# Interface swaps in a nanobody against the FMN reductase NtaB

The starting design was a nanobody that met the bacterial FMN reductase NtaB with all three CDRs and part of its framework. Every structure and outcome here was computed from models of the interface, not measured.

Target sequence: MDEKAKKTALRMIPYGLYVLTSRSSEGAAAATVNWVTQASFEPPLVVVAVKTDSRIYGVLRSSGAFALNFLGKDQGEVAYAFFKPVESDERQIGGHEYDVGTTGSPILRAAPAFVECRVTDVVERGDHAVVVGEVVEAGVRREPEGRPDEAILWLKDLGPKIFYGG

Starting design: EVQLLESGGGEVQPGGSLRLSCAASGFTAGDSTMSWYRQAPGKQREWVSVIEDGGTAFYAESVKGRFTISRDNAKNTLYLQMSSLRAEDTAVYYCAKPDEDSDFLLDFYWGQGTLVTVKP

Folding the sequences together gives this model.
Amino acid sequence: MDEKAKKTALRMIPYGLYVLTSRSSEGAAAATVNWVTQASFEPPLVVVAVKTDSRIYGVLRSSGAFALNFLGKDQGEVAYAFFKPVESDERQIGGHEYDVGTTGSPILRAAPAFVECRVTDVVERGDHAVVVGEVVEAGVRREPEGRPDEAILWLKDLGPKIFYGG
Amino acid sequence: EVQLLESGGGEVQPGGSLRLSCAASGFTAGDSTMSWYRQAPGKQREWVSVIEDGGTAFYAESVKGRFTISRDNAKNTLYLQMSSLRAEDTAVYYCAKPDEDSDFLLDFYWGQGTLVTVKP
């Protein structure tokens, strides 16, 4: 397989940026992710790919729940804060305040919107596991201006040379 | 070959200032996103600041208003101006650049680090 063609083709997939959060008896974890999509209306399902050697993956597998925190167009600093593992306590994760959601998952107060999910399926075939979550809670703290998908932070908004993460 | 070399660390009193430098080679610093991270003993490496190739800068909440990231394209050098330093700023500070050809956003080239110690 042509490696340059593979890289170019895969980089044509557009992504938003989200902060994935979860909490178990081991504590809270968060990570910026971009491999996210809706996959069903009824039941409402989302899919997120999560690196299998990450702390967030271990916490998510233990709890069976997670939240996706959406980011506004001007919240690049939130995305950058969570590209690497962060520390947490009962009030903050990665220096950001959070509420405890219905699933126990941290909900970043800075996030304009969020969904909370229960894990229904996990497929481990590569360096990221495909995690399927059923949406069990959702909230909008600040209404989007215009199209909701234009109001959020996109991966390409971080710069012309920033491509998908892992 | 990408190389990053930090300097400017040292010992300061609370409220003091330092300027860290990161000399870059093997790429043009002005055309790249570049970051500062820090690691206190026994803790994970945490993000401090980033400057994007267009010049837009972001800062961690713990350093906003006290630290300024910048670069000098003529010298191919990234800077972190630190002021109003506190004991919790004590850490090894690392310069970082994403591997833009990697399939992973979190793949970075790292420097060796420079130690900043804020004495009580």
């Amino acid at each position: 397989m042509d490696e340059k063609a593979k890289k170019t083709a895969l980089r044509m997939i557009p992504y938003g940026l989200y902060v994935l959060t979860s909490r178990s008896s081991e504590g809270a974890a968060a990570a910026t992710v971009n491999w996210v999509t809706q996959a069903s209306f009824e039941p409402p399902l989302v899919v997120v790919a999560v690196k299998t050697d990450s702390r967030i993956y271990g916490v998510l597998r233990s709890s069976g729940a997670f939240a996706l925190n959406f980011l506004g167009k001007d919240q690049g600093e939130v995305a950058y804060a969570f590209f690497k593992p962060v520390e947490s306590d009962e009030r903050q994760i990665g220096g950001h305040e959070y509420d405890v959601g219905t699933t126990g998952s941290p909900i970043l107060r800075a996030a304009p919107a969020f969904v909370e999910c229960r894990v229904t399926d996990v497929v481990e075939r590569g360096d990221h596991a495909v995690v399927v979550g059923e949406v069990v809670e959702a909230g909008v703290r600040r209404e989007p201006e215009g199209r909701p998908d234009e109001a959020i932070l996109w991966l390409k908004d971080l710069g012309p040379k920033i491509f998908y993460g892992g | 070959e990408v190389q990053l070399l930090e300097s400017g660390g040292g010992e300061v009193q609370p409220g003091g200032s330092l300027r860290l430098s990161c000399a870059a080679s093997g790429f043009t610093a002005g055309d790249s996103t570049m970051s500062w991270y820090r690691q206190a003993p026994g803790k994970q490496r945490e993000w401090v600041s980033v400057i994007e190739d267009g010049g837009t800068a972001f800062y961690a909440e713990s350093v906003k208003g006290r630290f300024t990231i910048s670069r000098d394209n003529a010298k191919n050098t990234l800077y972190l101006q630190m002021s109003s330093l506190r004991a919790e700023d004590t850490a090894v500070y690392y310069c970082a650049k994403p591997d833009e050809d990697s399939d992973f956003l979190l793949d970075f080239y790292w420097g060796q680090g420079t130690l900043v110690t804020v004495k009580p």

Framework W47, with V50 and F58 of CDR2, covered the target helix carrying E77 and Y80. CDR1 and the binder's D53 lay along the target's P160–I162 loop. CDR3 made backbone hydrogen bonds to the target's K7 and R11 and rested against its F83, K84 and D127. Each trial was built on the best design so far, the reference, and compared with it.

## Trial 1: Y59H/E100Q/S102E/D103L

With Y59H/E100Q/S102E/D103L, the modelled interface deteriorated, and the binder could not be placed reliably. In CDR3, E100 and S102 had made backbone hydrogen bonds to the target's R11, while D103 lay near its K7. Removing the acids at 100 and 103 may have suited this basic patch poorly, although CDR2's Y59 changed too.

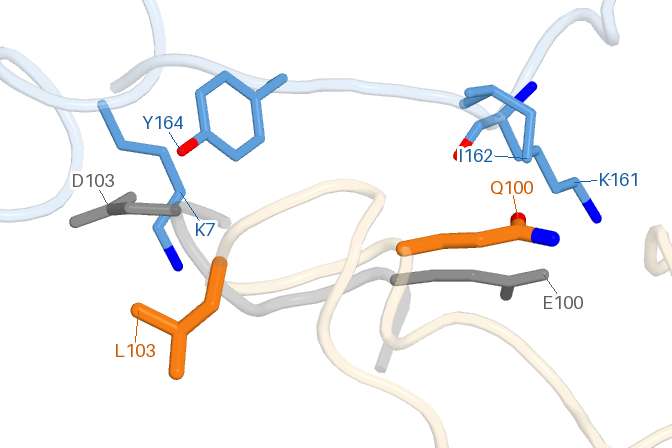
D103L and E100Q near target K7, K161, I162 and Y164, with old side chains gray, new ones orange and target residues blue. In every panel, a dashed line is a polar contact in that particular model; a bond that most other predictions lack is treated as absent in the text.

## Trial 2: T33K/D53N

The T33K/D53N variant was predicted to bind worse and had no dependable pose. T33 in CDR1 had rested on the target's I162, and D53 in CDR2 on its P160. Both swaps made the binder more positive near the target's K161, a plausible cost.

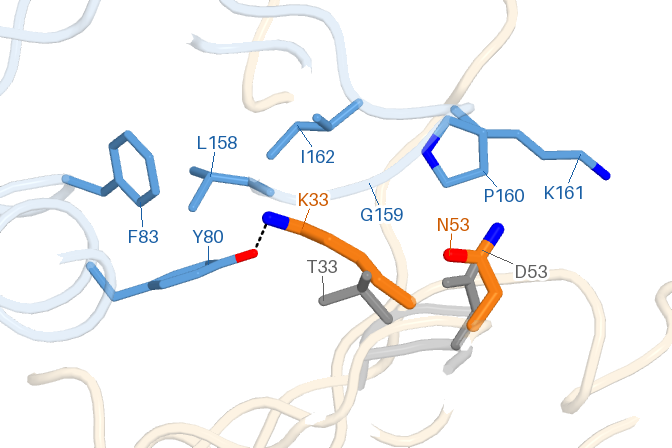
T33K and D53N beside target Y80, F83 and L158–I162.

## Trial 3: E52L/F104E/L105I/L106M

E52L/F104E/L105I/L106M improved the modelled interface and became the reference. In CDR3, F104 had leaned on the target's D127, whereas E104 formed a salt bridge with its K51. Residue 105 moved from the target's F83 to its Y164, and M106 kept leucine's contacts with target F83 and K84. In CDR2, L52 gave up a hydrogen bond to the target's Y80, and F58 also left that ring. The new charge pair may have outweighed those losses, but no swap was tested alone.

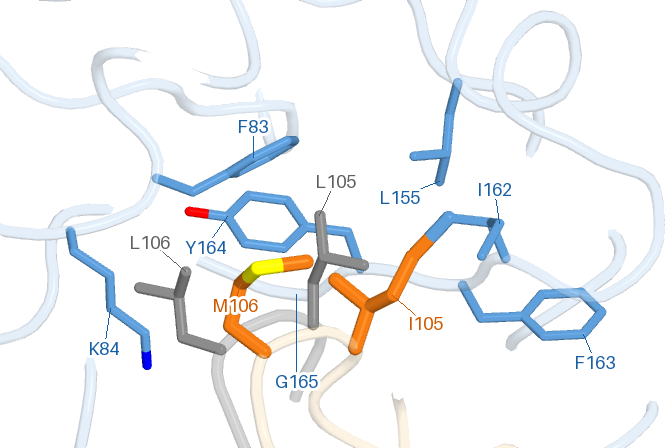
L105I and L106M among target F83, K84 and I162–G165.

## Trial 4: Y59E/E100W

After Y59E/E100W, the modelled interface deteriorated sharply, leaving no trustworthy pose. Y59 had only grazed the target's E77, so glutamate there may have been repelled. Tryptophan at 100 put a bulky ring where an acid had complemented the target's R11 and K161.

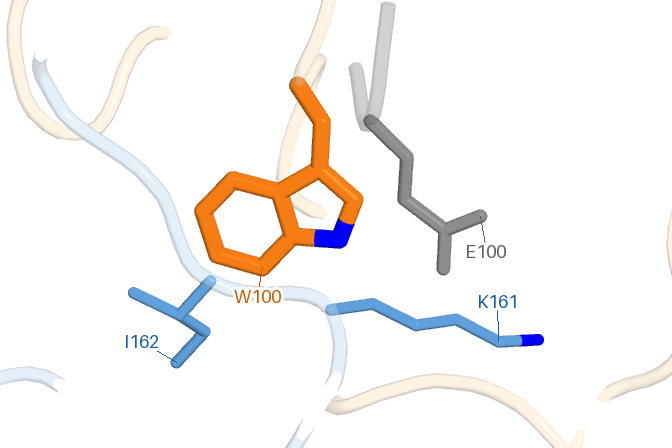
E100W beside target K161 and I162.

## Trial 5: L52F/F58I/E100D/M106E

L52F/F58I/E100D/M106E was predicted to bind far worse, and its placement was uncertain. M106 had lain against the target's F83, an unpromising neighbour for a carboxylate. The other swaps reshaped CDR2 over the target helix and shortened the acid at 100, so the cause could not be assigned.

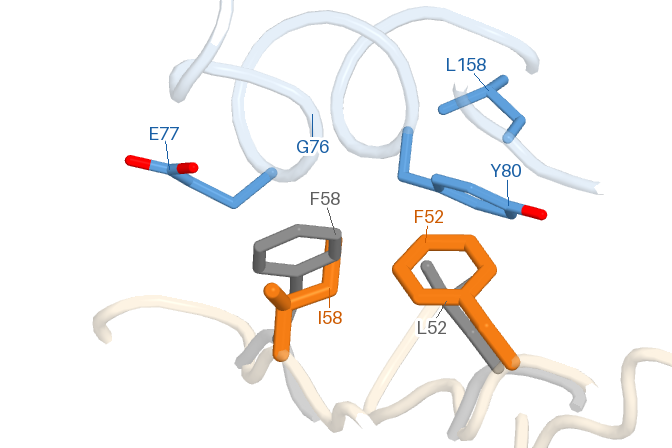
F58I and L52F near target G76, E77, Y80 and L158.

## Trial 6: D31T/L52N/F58Y/E104D

D31T/L52N/F58Y/E104D left the modelled interface about level, and the reference stayed. T31 in CDR1 made a backbone hydrogen bond to target K161, N52 bonded to the backbone of target L158, and Y58 reached target Y80. The shorter D104 lost the salt bridge to target K51 and settled against Y164 instead. Gains and losses may have cancelled.

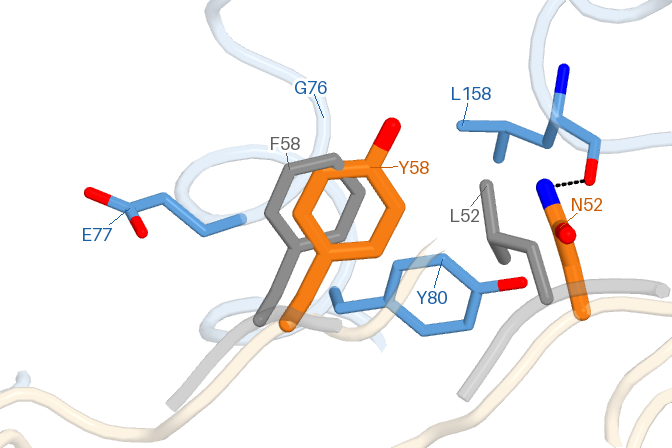
F58Y and L52N with target G76, E77, Y80 and L158.

## Trial 7: V50W/F58Y

Predicted binding was far worse with V50W/F58Y, and no convincing pose emerged. V50 had sat directly against the target's Y80, probably with too little room for an indole. Since F58Y had been tolerated among other swaps in trial 6, tryptophan was the likelier cause.

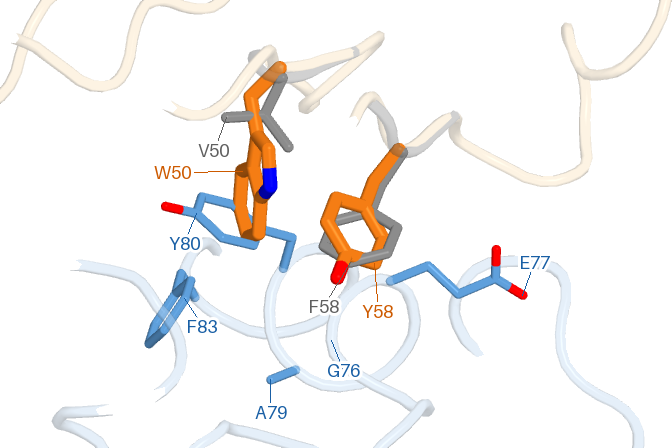
F58Y and V50W, laid onto the reference pose, near target G76, E77, Y80 and F83.

## Trial 8: V50F/L52W/Y59K/I105V

The modelled interface deteriorated greatly with V50F/L52W/Y59K/I105V, which could not be positioned with confidence. Large rings at 50 and 52 may have crowded the target's Y80. The variant also lost the tyrosine at 59 and trimmed the side chain that had met the target's Y164.

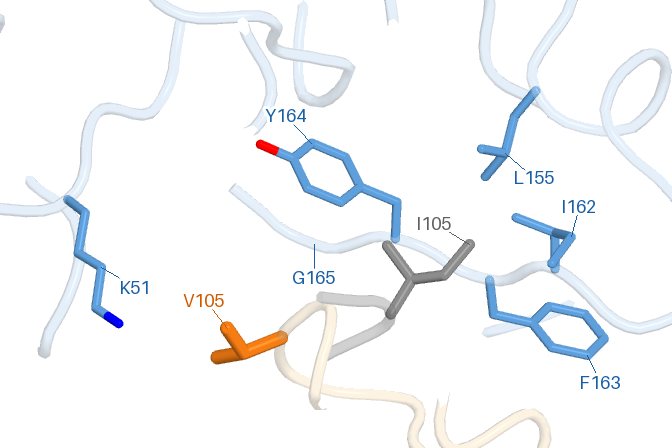
I105V, laid onto the reference pose, near target K51, L155 and I162–G165.

## Trial 9: T56R/F58L/I105P/F108E

T56R/F58L/I105P/F108E was predicted to bind far better and became the reference. L58 kept phenylalanine's contacts with target G76 and E77 and added Y80, against which the binder's L52 now also settled. The binder's E61 no longer sat close to the like-charged target E77. R56, previously without a steady contact, just brushed target D157, while P105 and E108 only skimmed target Y164 and K84, where their predecessors had packed. A closer fit of CDR2 on the helix was one plausible reason for the gain.

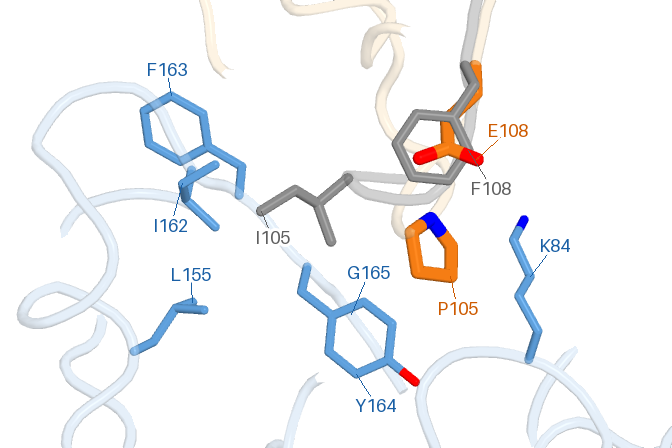
I105P and F108E with target K84, L155 and I162–G165.

## Trial 10: D31E/L58K/Y59G/E104N

With D31E/L58K/Y59G/E104N, the modelled interface deteriorated severely and the pose became unreliable. Lysine put a charge where L58 had covered the target helix, glycine may have loosened CDR2, and N104 could not form a salt bridge with target K51. Any of these, or lengthening D31 beside target K161, could have contributed.

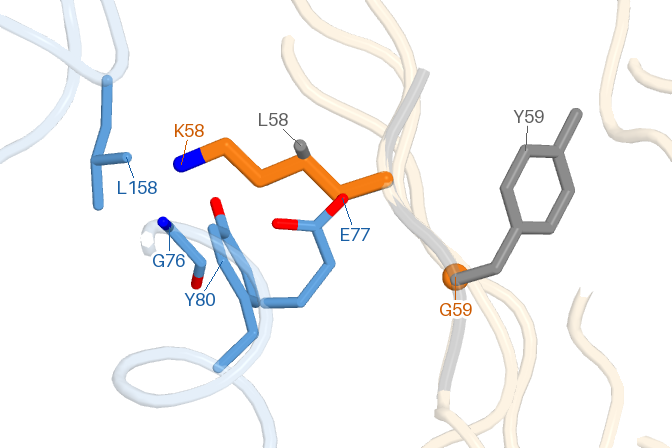
L58K and Y59G, laid onto the reference pose, near target G76, E77, Y80 and L158.

## Trial 11: V50L/L52N/E100W/D103H

The V50L/L52N/E100W/D103H variant was predicted to bind far worse and found no clear placement. V50 and L52 had both pressed against the target's Y80, and one became larger, the other polar. CDR3 also lost acids near target K7, R11 and K161, so both shape and charge may have suffered.

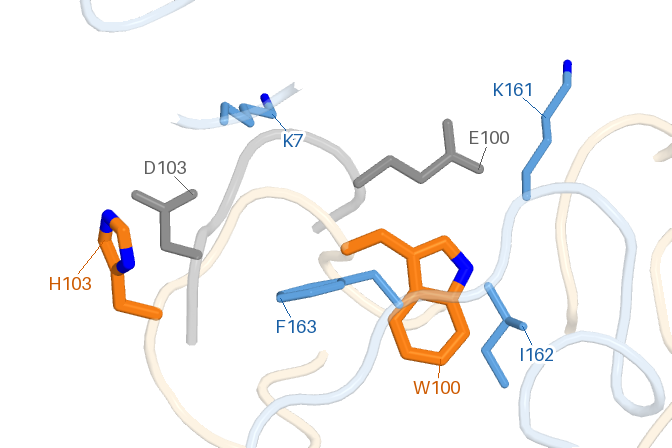
E100W and D103H near target K7 and K161–F163.

## Trial 12: L58F/E104D/P105I/E108Y

L58F/E104D/P105I/E108Y made the modelled interface deteriorate. I105 did more than proline had, nestling among target F83, I162 and Y164 and bonding backbone to backbone with F163. However, binder residues 52 and 58 came off target Y80, D104 lost target K51, and framework Y37 and W47 lost target K84 and A81, respectively. Y108 hardly reached target Y80. The local gain in CDR3 apparently did not repay these losses.

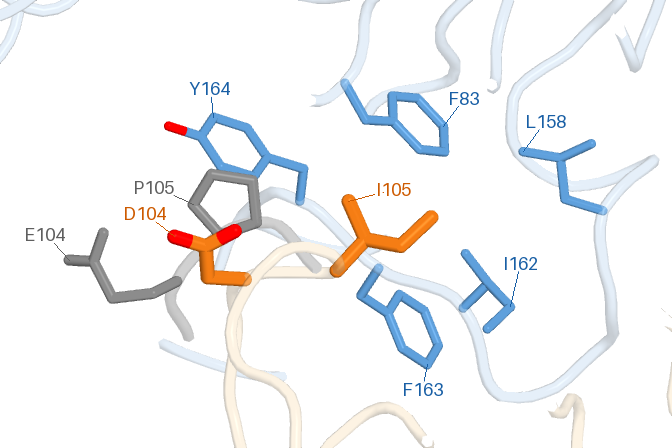
P105I and E104D, with the old binder laid onto the new pose, near target F83, L158 and I162–Y164.

## Trial 13: V50L/D53Y/R56E/Y59H

V50L/D53Y/R56E/Y59H, all in CDR2, was predicted to bind far worse, without a credible pose. Larger side chains replaced those touching the target's Y80 and P160, and E56 brought an acid near its D157. Crowding and repulsion were both possible.

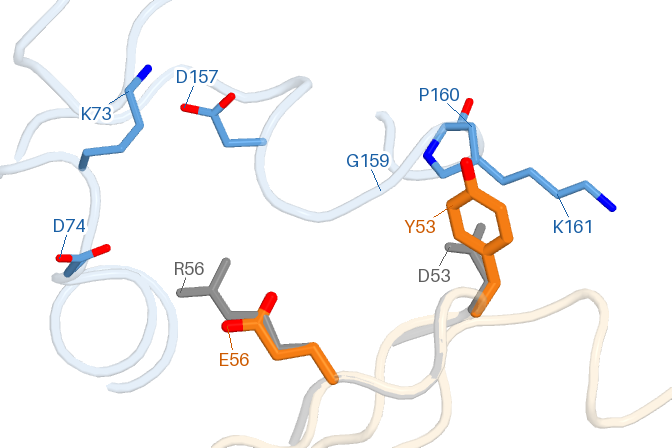
D53Y and R56E, laid onto the reference pose, near target K73, D74, D157 and G159–K161.

## Trial 14: T33L/D53R/E104K/P105F

Under T33L/D53R/E104K/P105F, the modelled interface deteriorated steeply. L33 and R53 still met the target's I162 and P160, and F105 lay against its K51 and H128. But K104 lost the salt bridge to K51, and the binder's L52 slipped off target Y80. Turning acids into bases near the target's lysines probably hurt.

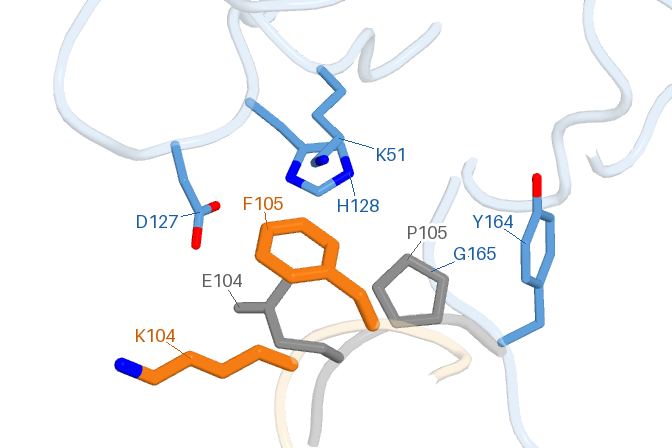
P105F and E104K among target K51, D127, H128, Y164 and G165.

## Trial 15: E104Y/P105E

The modelled interface improved with E104Y/P105E, which became the reference. E104 had paired with the target's K51 while sitting close to its acidic D127. Now E105 supplied the salt bridge and the neutral Y104 only brushed D127, presumably easing repulsion. The binder's E100 gained a salt bridge with target K161, and its D103 and M106 settled on target Y164 and I162, although L52 lost target L158.

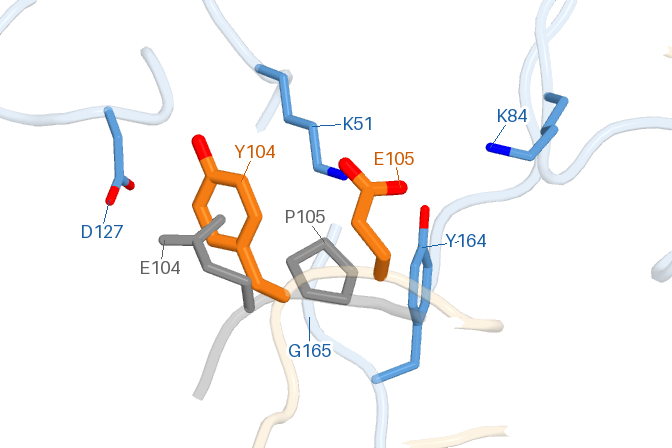
E104Y and P105E with target K51, K84, D127, Y164 and G165.

## The final design: E52L/T56R/F58L/F104Y/L105E/L106M/F108E

The best design came from trial 15, building on trials 3 and 9. It had a confidently modelled interface and was predicted to bind far better than the start.

Final design: EVQLLESGGGEVQPGGSLRLSCAASGFTAGDSTMSWYRQAPGKQREWVSVILDGGRALYAESVKGRFTISRDNAKNTLYLQMSSLRAEDTAVYYCAKPDEDSDYEMDEYWGQGTLVTVKP

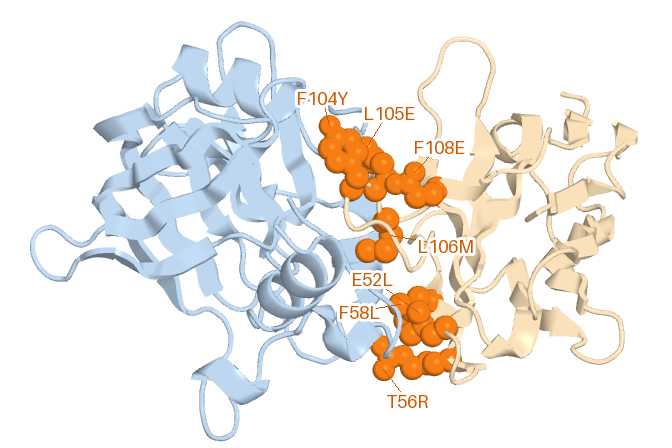
The whole final complex, with the target pale blue, the binder pale orange and side chains that differ from the start as orange spheres.

## What this target wants from a binder

The predictions favored hydrophobic cover for the target helix around Y80, supplied by the binder's W47 and the modest aliphatic side chains of V50, L52 and L58. M106 filled a second nonpolar site among target F83, I162 and Y164. Binder D31, T33 and D53 lined the target's P160–I162 loop, and framework Y37 and W110 met its K84.

In CDR3, they favored acids facing the target's bases: E100 with K161, D101 with K7, D103 with R11 and E105 with K51. Glutamate reached K51 from either 104 or 105, whereas aspartate at 104 did not.

They disfavored variants that enlarged V50, replaced E100, or put bases at binder positions 33, 53, 58 or 104. Every variant replacing Y59 also fared worse, which its slight contact did not explain. Because swaps always came in groups, these were patterns across variants rather than isolated effects.